The surface covered by the binder was a long, mostly helical stretch of a phasin family protein from Hyphomicrobiales. It ran along one helix, where alanines and serines alternated with larger hydrophobic side chains, and continued around a short loop onto the next. The binder was a 70-residue minibinder that laid two helices against it.

Target sequence: MTATVPTFEDFQKLSKQQLDAVNAAATTVAKGLQEIATESSEYSKKSFAASSAVVEKLIGAKSVETAIQIQTEYAKSAYEGFVAQANKINEIFAKVATDAFKPVESAFSKTPVAQ

Starting binder sequence: MRELLREFQEESGRLVERVRRRFREILSPEEVDFFVDRARRILQVPLAEMAAAAAFDEEASRFASGRRNQ

This is the structural model for those sequences.
Amino acid sequence: MTATVPTFEDFQKLSKQQLDAVNAAATTVAKGLQEIATESSEYSKKSFAASSAVVEKLIGAKSVETAIQIQTEYAKSAYEGFVAQANKINEIFAKVATDAFKPVESAFSKTPVAQ
Amino acid sequence: MRELLREFQEESGRLVERVRRRFREILSPEEVDFFVDRARRILQVPLAEMAAAAAFDEEASRFASGRRNQ
Repeated sequence: MTATVPTFEDFQKLSKQQLDAVNAAATTVAKGLQEIATESSEYSKKSFAASSAVVEKLIGAKSVETAIQIQTEYAKSAYEGFVAQANKINEIFAKVATDAFKPVESAFSKTPVAQ
Repeated sequence: MRELLREFQEESGRLVERVRRRFREILSPEEVDFFVDRARRILQVPLAEMAAAAAFDEEASRFASGRRNQ
């Protein structure tokens, strides 16, 4: 890190740039974690509402066969919803990782890196 | 978020009890237990999801608070 700083002013500027990059990365991570928390919370509310509606259908079932069918339909839709949610969370995570990494890479290589 | 989880746990219990009451007078005890178990399993999924979301929200808040309060 500091082995390439040629003057005292260069060292001070580089140190400030690196600290700023770490703070920017931490801010990006904090924002991303909040976005994931919000998305997960909203999904769990929707999931509970859907499950409650299925239980209401179960209460109205006239036979064991109908009750089993109701659960089978729920299991299929719950799985599909879970997969979609996992994809959403993965997209947020990937974006956060990319956005947090860029300023750190730039600050520690002394110039923005095209590669 | 813990408060919302508690509210959903309470509502879950009320729904399960409604299942038991609905079927108690028309099915055998074993059949009633079957439907109660099914209701619990259905509601267990979103409760587990919410518990995980609450735990994650606490970690996310802790991280953000560390930056904001310092």

All structures and effects on binding described here were computed, and none was measured in a laboratory. Each variant was made from the template, meaning the best design up to that point, and substitutions were always in the binder.

What S to E at position 12 and F to A at position 56 produced was much weaker predicted binding. In the template, S12 had only grazed target F48, whereas F56 had rested against target L33, I36 and A37. The variant could not be placed reliably on the target. Loss of that hydrophobic cover was a plausible cause, although the new charge could also have contributed.

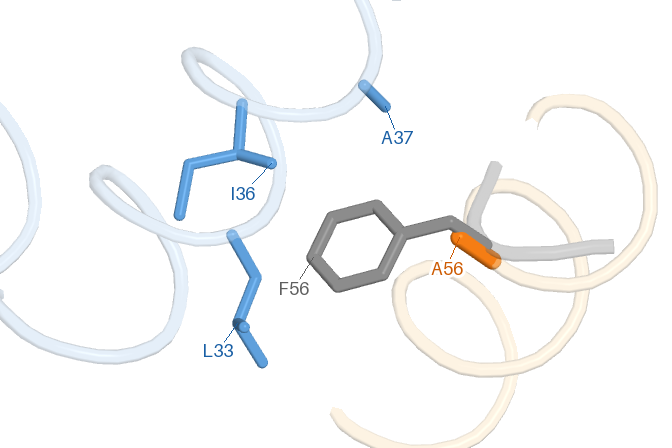
F to A at position 56, with the old side chain gray, the new one orange, and target L33, I36 and A37 blue. Here and below, any dashes link polar atoms that lie close in one sampled model; the text goes by what most predictions agree on, which may be fewer bonds.

Introduced together, L to R at position 15 and I to Y at position 42 were a large setback for modelled binding. Binder L15 had touched target S52, and I42 had nestled among target S51, V54, V55 and Y74. No dependable complex emerged, perhaps because these sites could not accommodate a charge or a bulky ring.

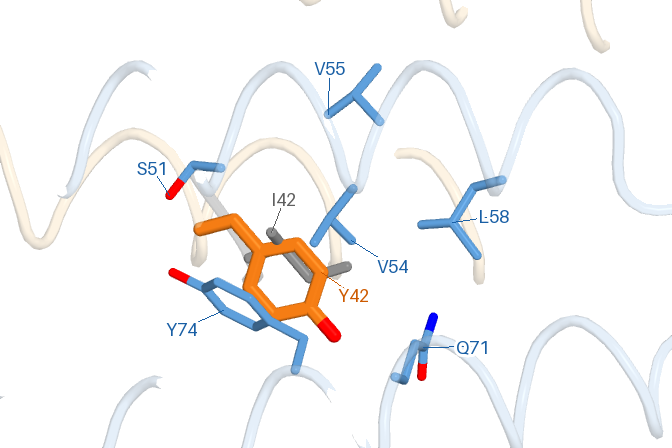
I to Y at position 42, among target S51, V54, V55, L58, Q71 and Y74.

With R to T at position 38 in place, the target was predicted to be engaged better than by the template. The arginine, on the binder's second helix, had hydrogen-bonded to target Q71. Threonine gave up that bond but stayed against Q71 and also reached target L58, while binder F35 gained contact with target A61. The shorter side chain may have allowed closer packing. This variant became the template.

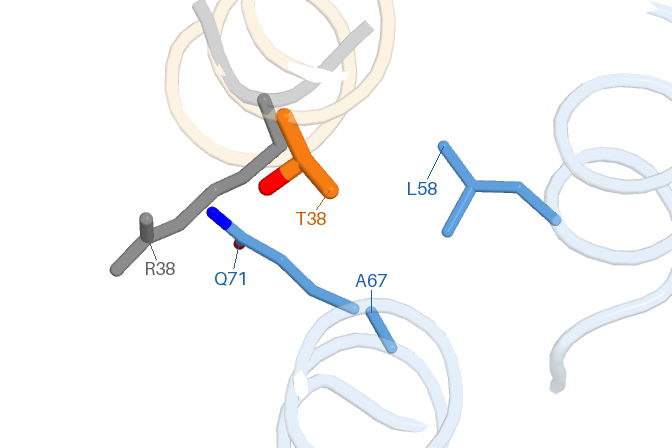
R to T at position 38, beside target L58, A67 and Q71.

The variant with A to P at position 53 and F to H at position 56 lost predicted affinity. Proline did not maintain the alanine's contact with target S40, and residue 56 left the target's L33, I36 and A37 patch for F82. Binder D57 and A60 also lost contacts. Because proline lacks the backbone hydrogen that a helix uses for bonding, it may have redirected this end of the binder.

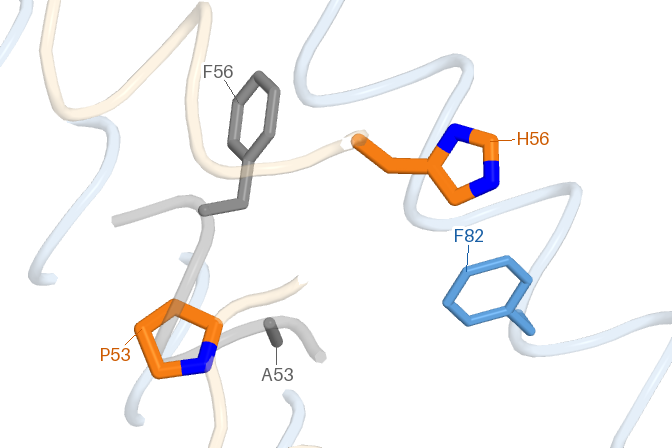
A to P at position 53 and F to H at position 56, with target F82 and the old binder laid onto the new pose.

Changing V to I at position 19 and F to H at position 34 left a far weaker binder in the prediction, with no trustworthy placement. Binder V19 had met target I59, and F34 had covered target V64 and I68. The more polar histidine may have suited that greasy patch poorly, or the larger isoleucine may have crowded its neighbors.

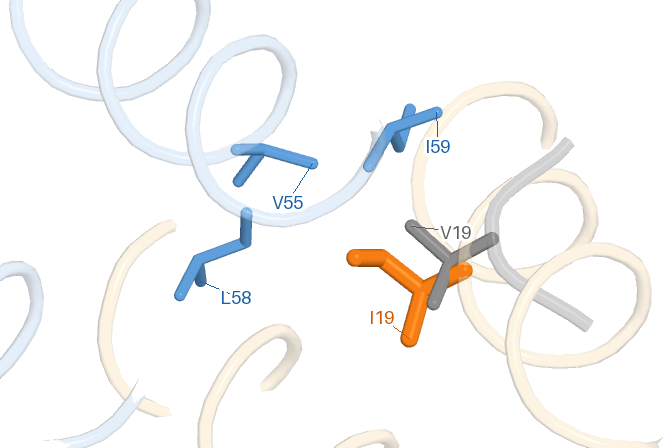
V to I at position 19, near target V55, L58 and I59.

Tighter predicted binding came from M to Q at position 50 and F to L at position 63. Methionine had lain against target S44 and K45, while glutamine hydrogen-bonded to target S41 and S44, its amide being a natural partner for serine hydroxyls. Leucine retained target V29 and A30 but let go of A26 and L33. The new bonds offered an appealing explanation, though neither substitution was tested alone. Both were carried forward.

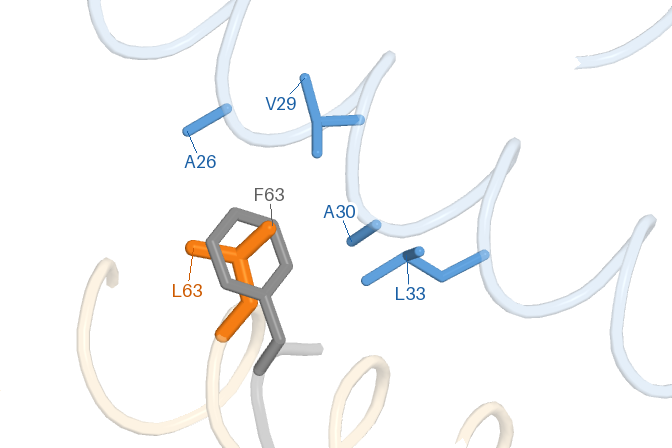
F to L at position 63, facing target A26, V29, A30 and L33.

Introducing F to Y at position 23 and R to E at position 41 was neutral for computed binding. Phenylalanine had leaned on target L58 and I59, and tyrosine added hydrogen bonds to the backbone of target L58, I59 and A61. Glutamate bonded to target Q71, which arginine had hardly reached. Polar groups must shed water to form such bonds, which may explain the lack of net benefit. The template was unchanged.

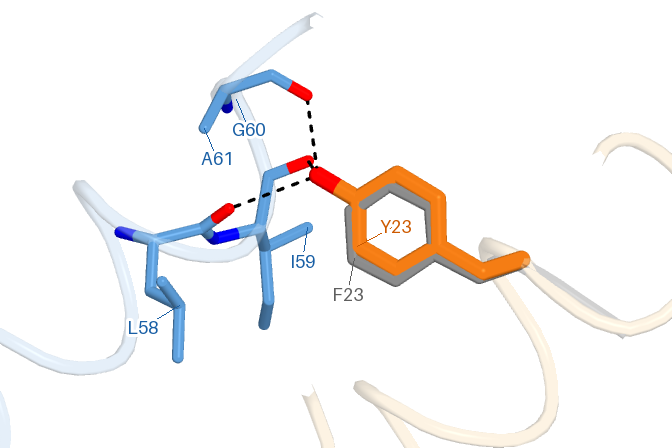
F to Y at position 23, next to target L58, I59, G60 and A61.

With E to M at position 11 and L to M at position 63, the modelled binder held the target about as well as the template did. Residue 11 still touched target F48, and residue 63 added target L33 to its contacts with V29 and A30. The extra reach brought no evident advantage, and neither substitution was kept.

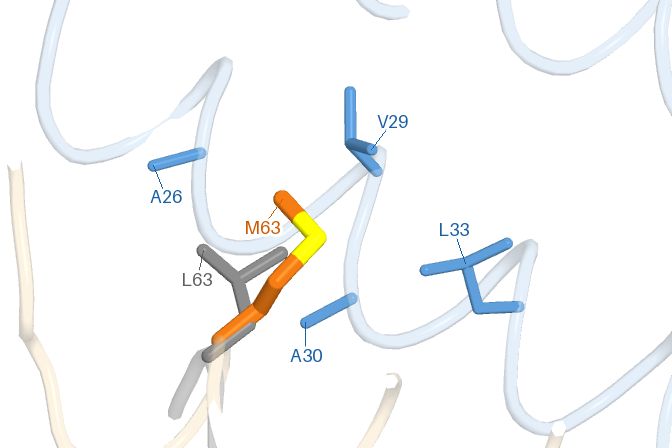
L to M at position 63, with target A26, V29, A30 and L33.

The variant with S to A at position 12 roughly kept its predicted affinity and was not adopted. Both side chains merely brushed target F48, suggesting that the serine hydroxyl contributed little.

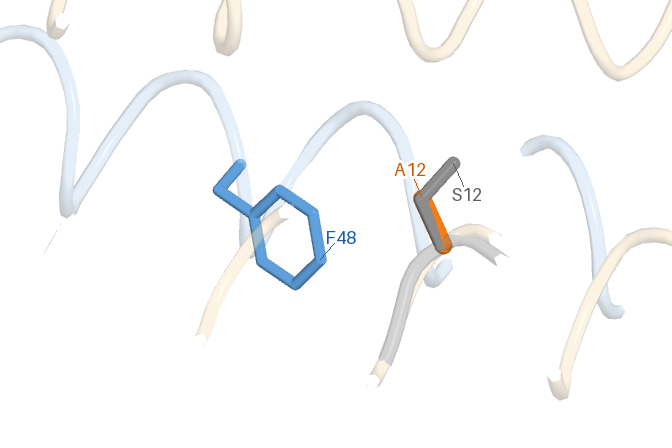
S to A at position 12, near target F48.

Together, L to W at position 15 and F to W at position 56 left a binder expected to be much weaker. The leucine had sat against target S52 and the phenylalanine against target L33, I36 and A37, but the variant had no reliable binding arrangement. Tryptophan, though hydrophobic, may have been too large for one or both sites.

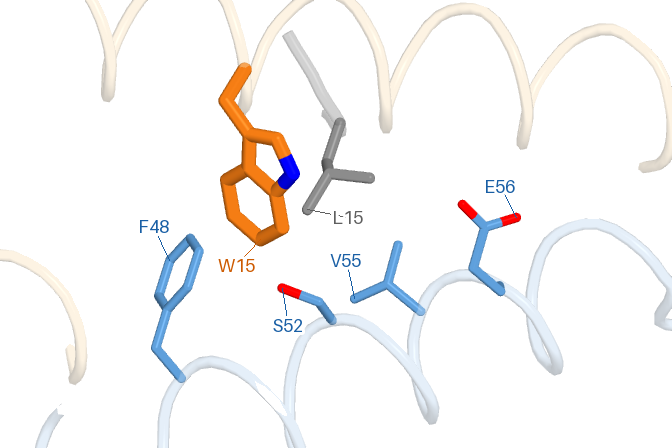
L to W at position 15, with target F48, S52, V55 and E56 and the variant laid onto the earlier design's pose.

What E to N at position 49 and A to K at position 53 produced was a steep fall in predicted binding. Glutamate had hydrogen-bonded to target S47 and lain against Y43 and S44, whereas the shorter asparagine lost the bond and only skimmed the other residues. Lysine still touched target S40 and S41, but binder M1 lost its contacts and binder I42 lost its backbone hydrogen bond to target S51. The disturbance seemed to spread beyond the substituted sites.

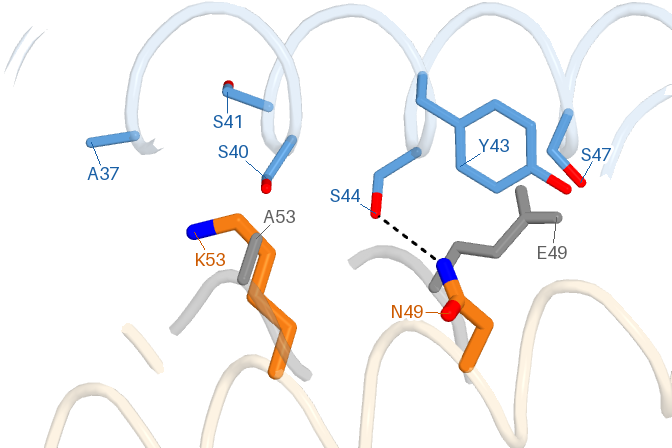
E to N at position 49 and A to K at position 53, along target A37, S40, S41, Y43, S44 and S47.

On its own, R to Q at position 41 was a neutral change for predicted binding. Glutamine turned a marginal contact with target Q71 into a hydrogen bond. As with glutamate earlier, the bond brought no clear gain, and the template stayed.

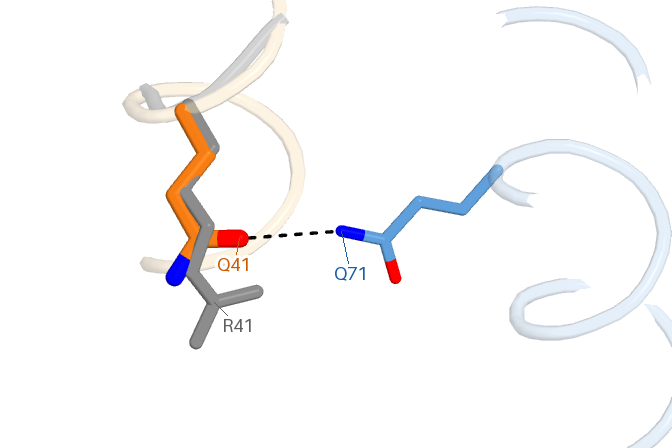
R to Q at position 41, opposite target Q71.

With P to T at position 46, the target was engaged far worse in the prediction. Proline had fitted against target S47, F48 and S51, and without it no convincing complex formed. Although proline often disrupts helices, here its compact ring, or a bend it encouraged in the second helix, probably matched the target.

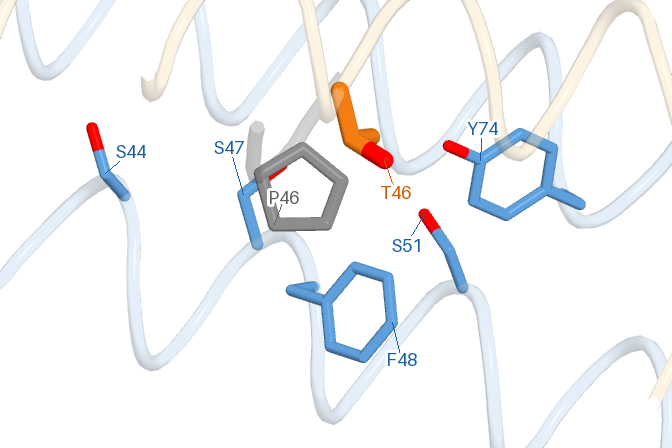
P to T at position 46, among target S44, S47, F48, S51 and Y74.

The variant with V to T at position 45 and P to Y at position 46 lost much of its computed affinity and could not be positioned with confidence. Binder V45 had made only glancing contact with target S47 and Y74. Given the preceding variant, removal of the closely fitted proline was the likelier cause.

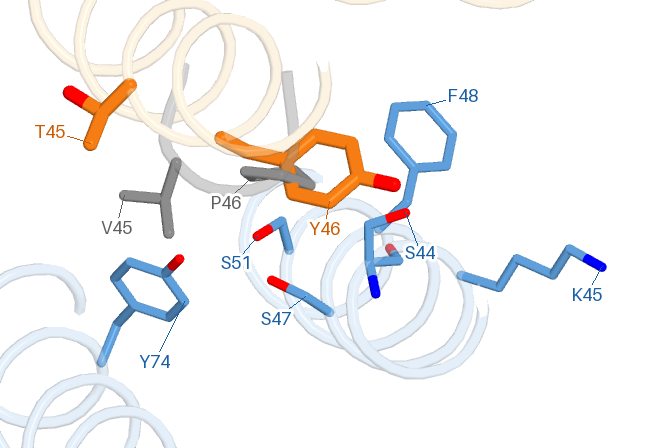
V to T at position 45 and P to Y at position 46, laid onto the earlier design's pose near target S47, F48, S51 and Y74.

Changing V to A at position 19 and F to L at position 23 left a binder predicted to be about equally good. Both smaller residues still touched target I59. Binder R18 lost contact with I59 and binder R22 lost its bond to that residue's backbone, while binder L15 gained target V55. This part of the first helix apparently tolerated trimming, but the template was retained.

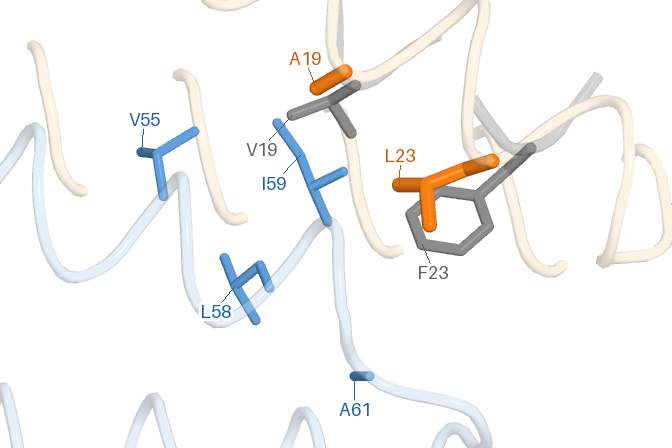
V to A at position 19 and F to L at position 23, with target V55, L58, I59 and A61.

The pairing of E to D at position 11 and F to K at position 23 produced tighter modelled binding. Aspartate preserved the contact with target F48. Lysine stayed against target I59, as phenylalanine had, and hydrogen-bonded to the backbone of target L58, I59 and A61. Binder E31 gained target V64, while binder R22 lost its backbone bond to target I59. A positive charge suits the exposed carbonyls at a helix end, but tyrosine had bonded to the same residues without a gain, and the aspartate's share was unknown. Both substitutions entered the template.

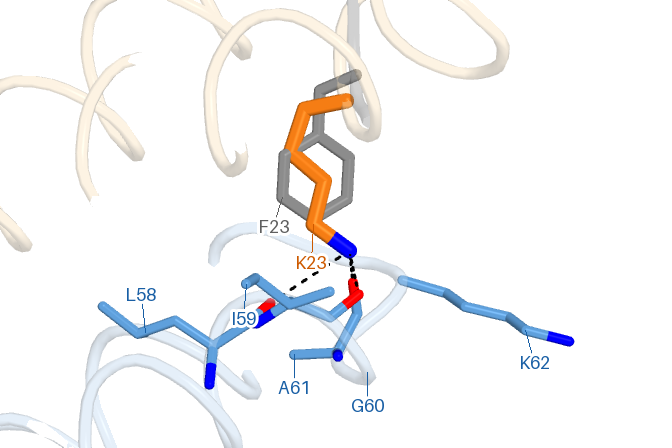
F to K at position 23, beside target L58, I59, G60, A61 and K62.

Introduced into this template, A to T at position 39 and F to M at position 56 were neutral for predicted binding and were not kept. Threonine met target V55 as alanine had. Methionine touched target L33 and A37 in place of I36 and A37, while binder R22, E59 and L63 each lost some contact. A flexible hydrophobic chain seemed an adequate stand-in for the ring.

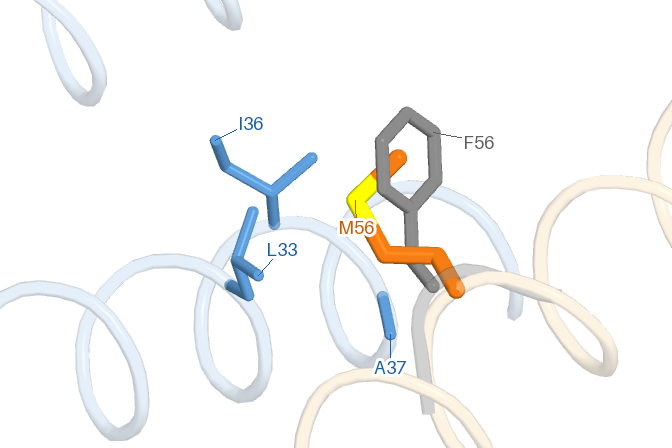
F to M at position 56, facing target L33, I36 and A37.

With A to F at position 53 and A to G at position 60, the target was expected to be held less well than by the template. Phenylalanine added target A37 to the alanine's S40 and S41, but glycine gave up steady contact with target L33 and Q34. Binder M1 and F8 lost contacts as others appeared along the second helix. Crowding by the ring or loosening of the helix by glycine could have been responsible.

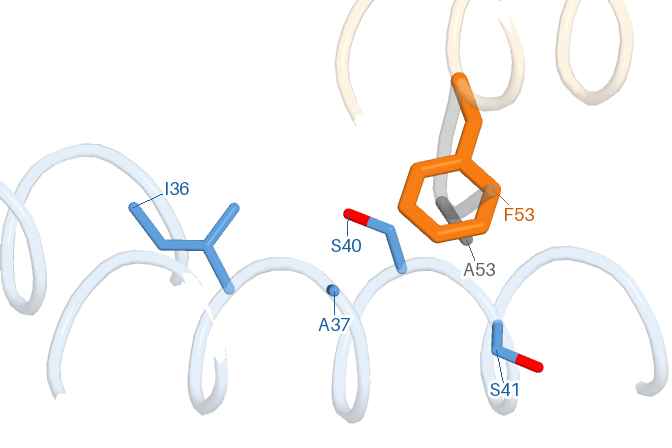
A to F at position 53, near target I36, A37, S40 and S41.

The best design overall combined E to D at position 11, F to K at position 23, R to T at position 38, M to Q at position 50 and F to L at position 63. It was predicted to bind far better than the starting design, with a confidently modelled interface.

Final binder sequence: MRELLREFQEDSGRLVERVRRRKREILSPEEVDFFVDTARRILQVPLAEQAAAAAFDEEASRLASGRRNQ

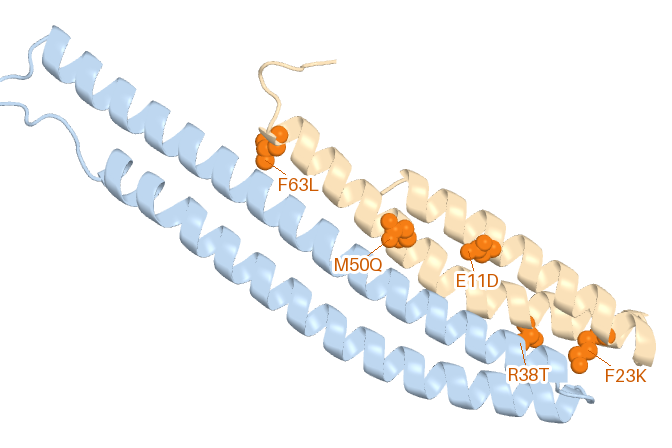
The whole final complex, with the target pale blue, the binder pale orange and the side chains that differ from the start as orange spheres.

For this target, the predictions favored a hydrophobic strip along the binder's second helix: F34 and F35 against the region around target V64, I42 and L43 around target S51, V54 and V55, and phenylalanine or methionine at position 56 over target A37. Proline at position 46 had the most direct evidence for keeping it, and threonine was preferred over arginine at position 38. On the first helix, F8, L15 and V19 covered target F48, V55 and I59. As members of paired substitutions, glutamine at position 50 was favored opposite the target's serines, and lysine at position 23 opposite the backbone entering its loop. Extra hydrogen bonding from position 41 made little difference.

The predictions argued against replacing P46. Less certainly, because the substitutions came in pairs, they also argued against bulky residues at positions 15, 42 and 53, histidine at 34, a shorter side chain at 49, alanine, histidine or tryptophan at 56, and new helix breakers at 53 or 60.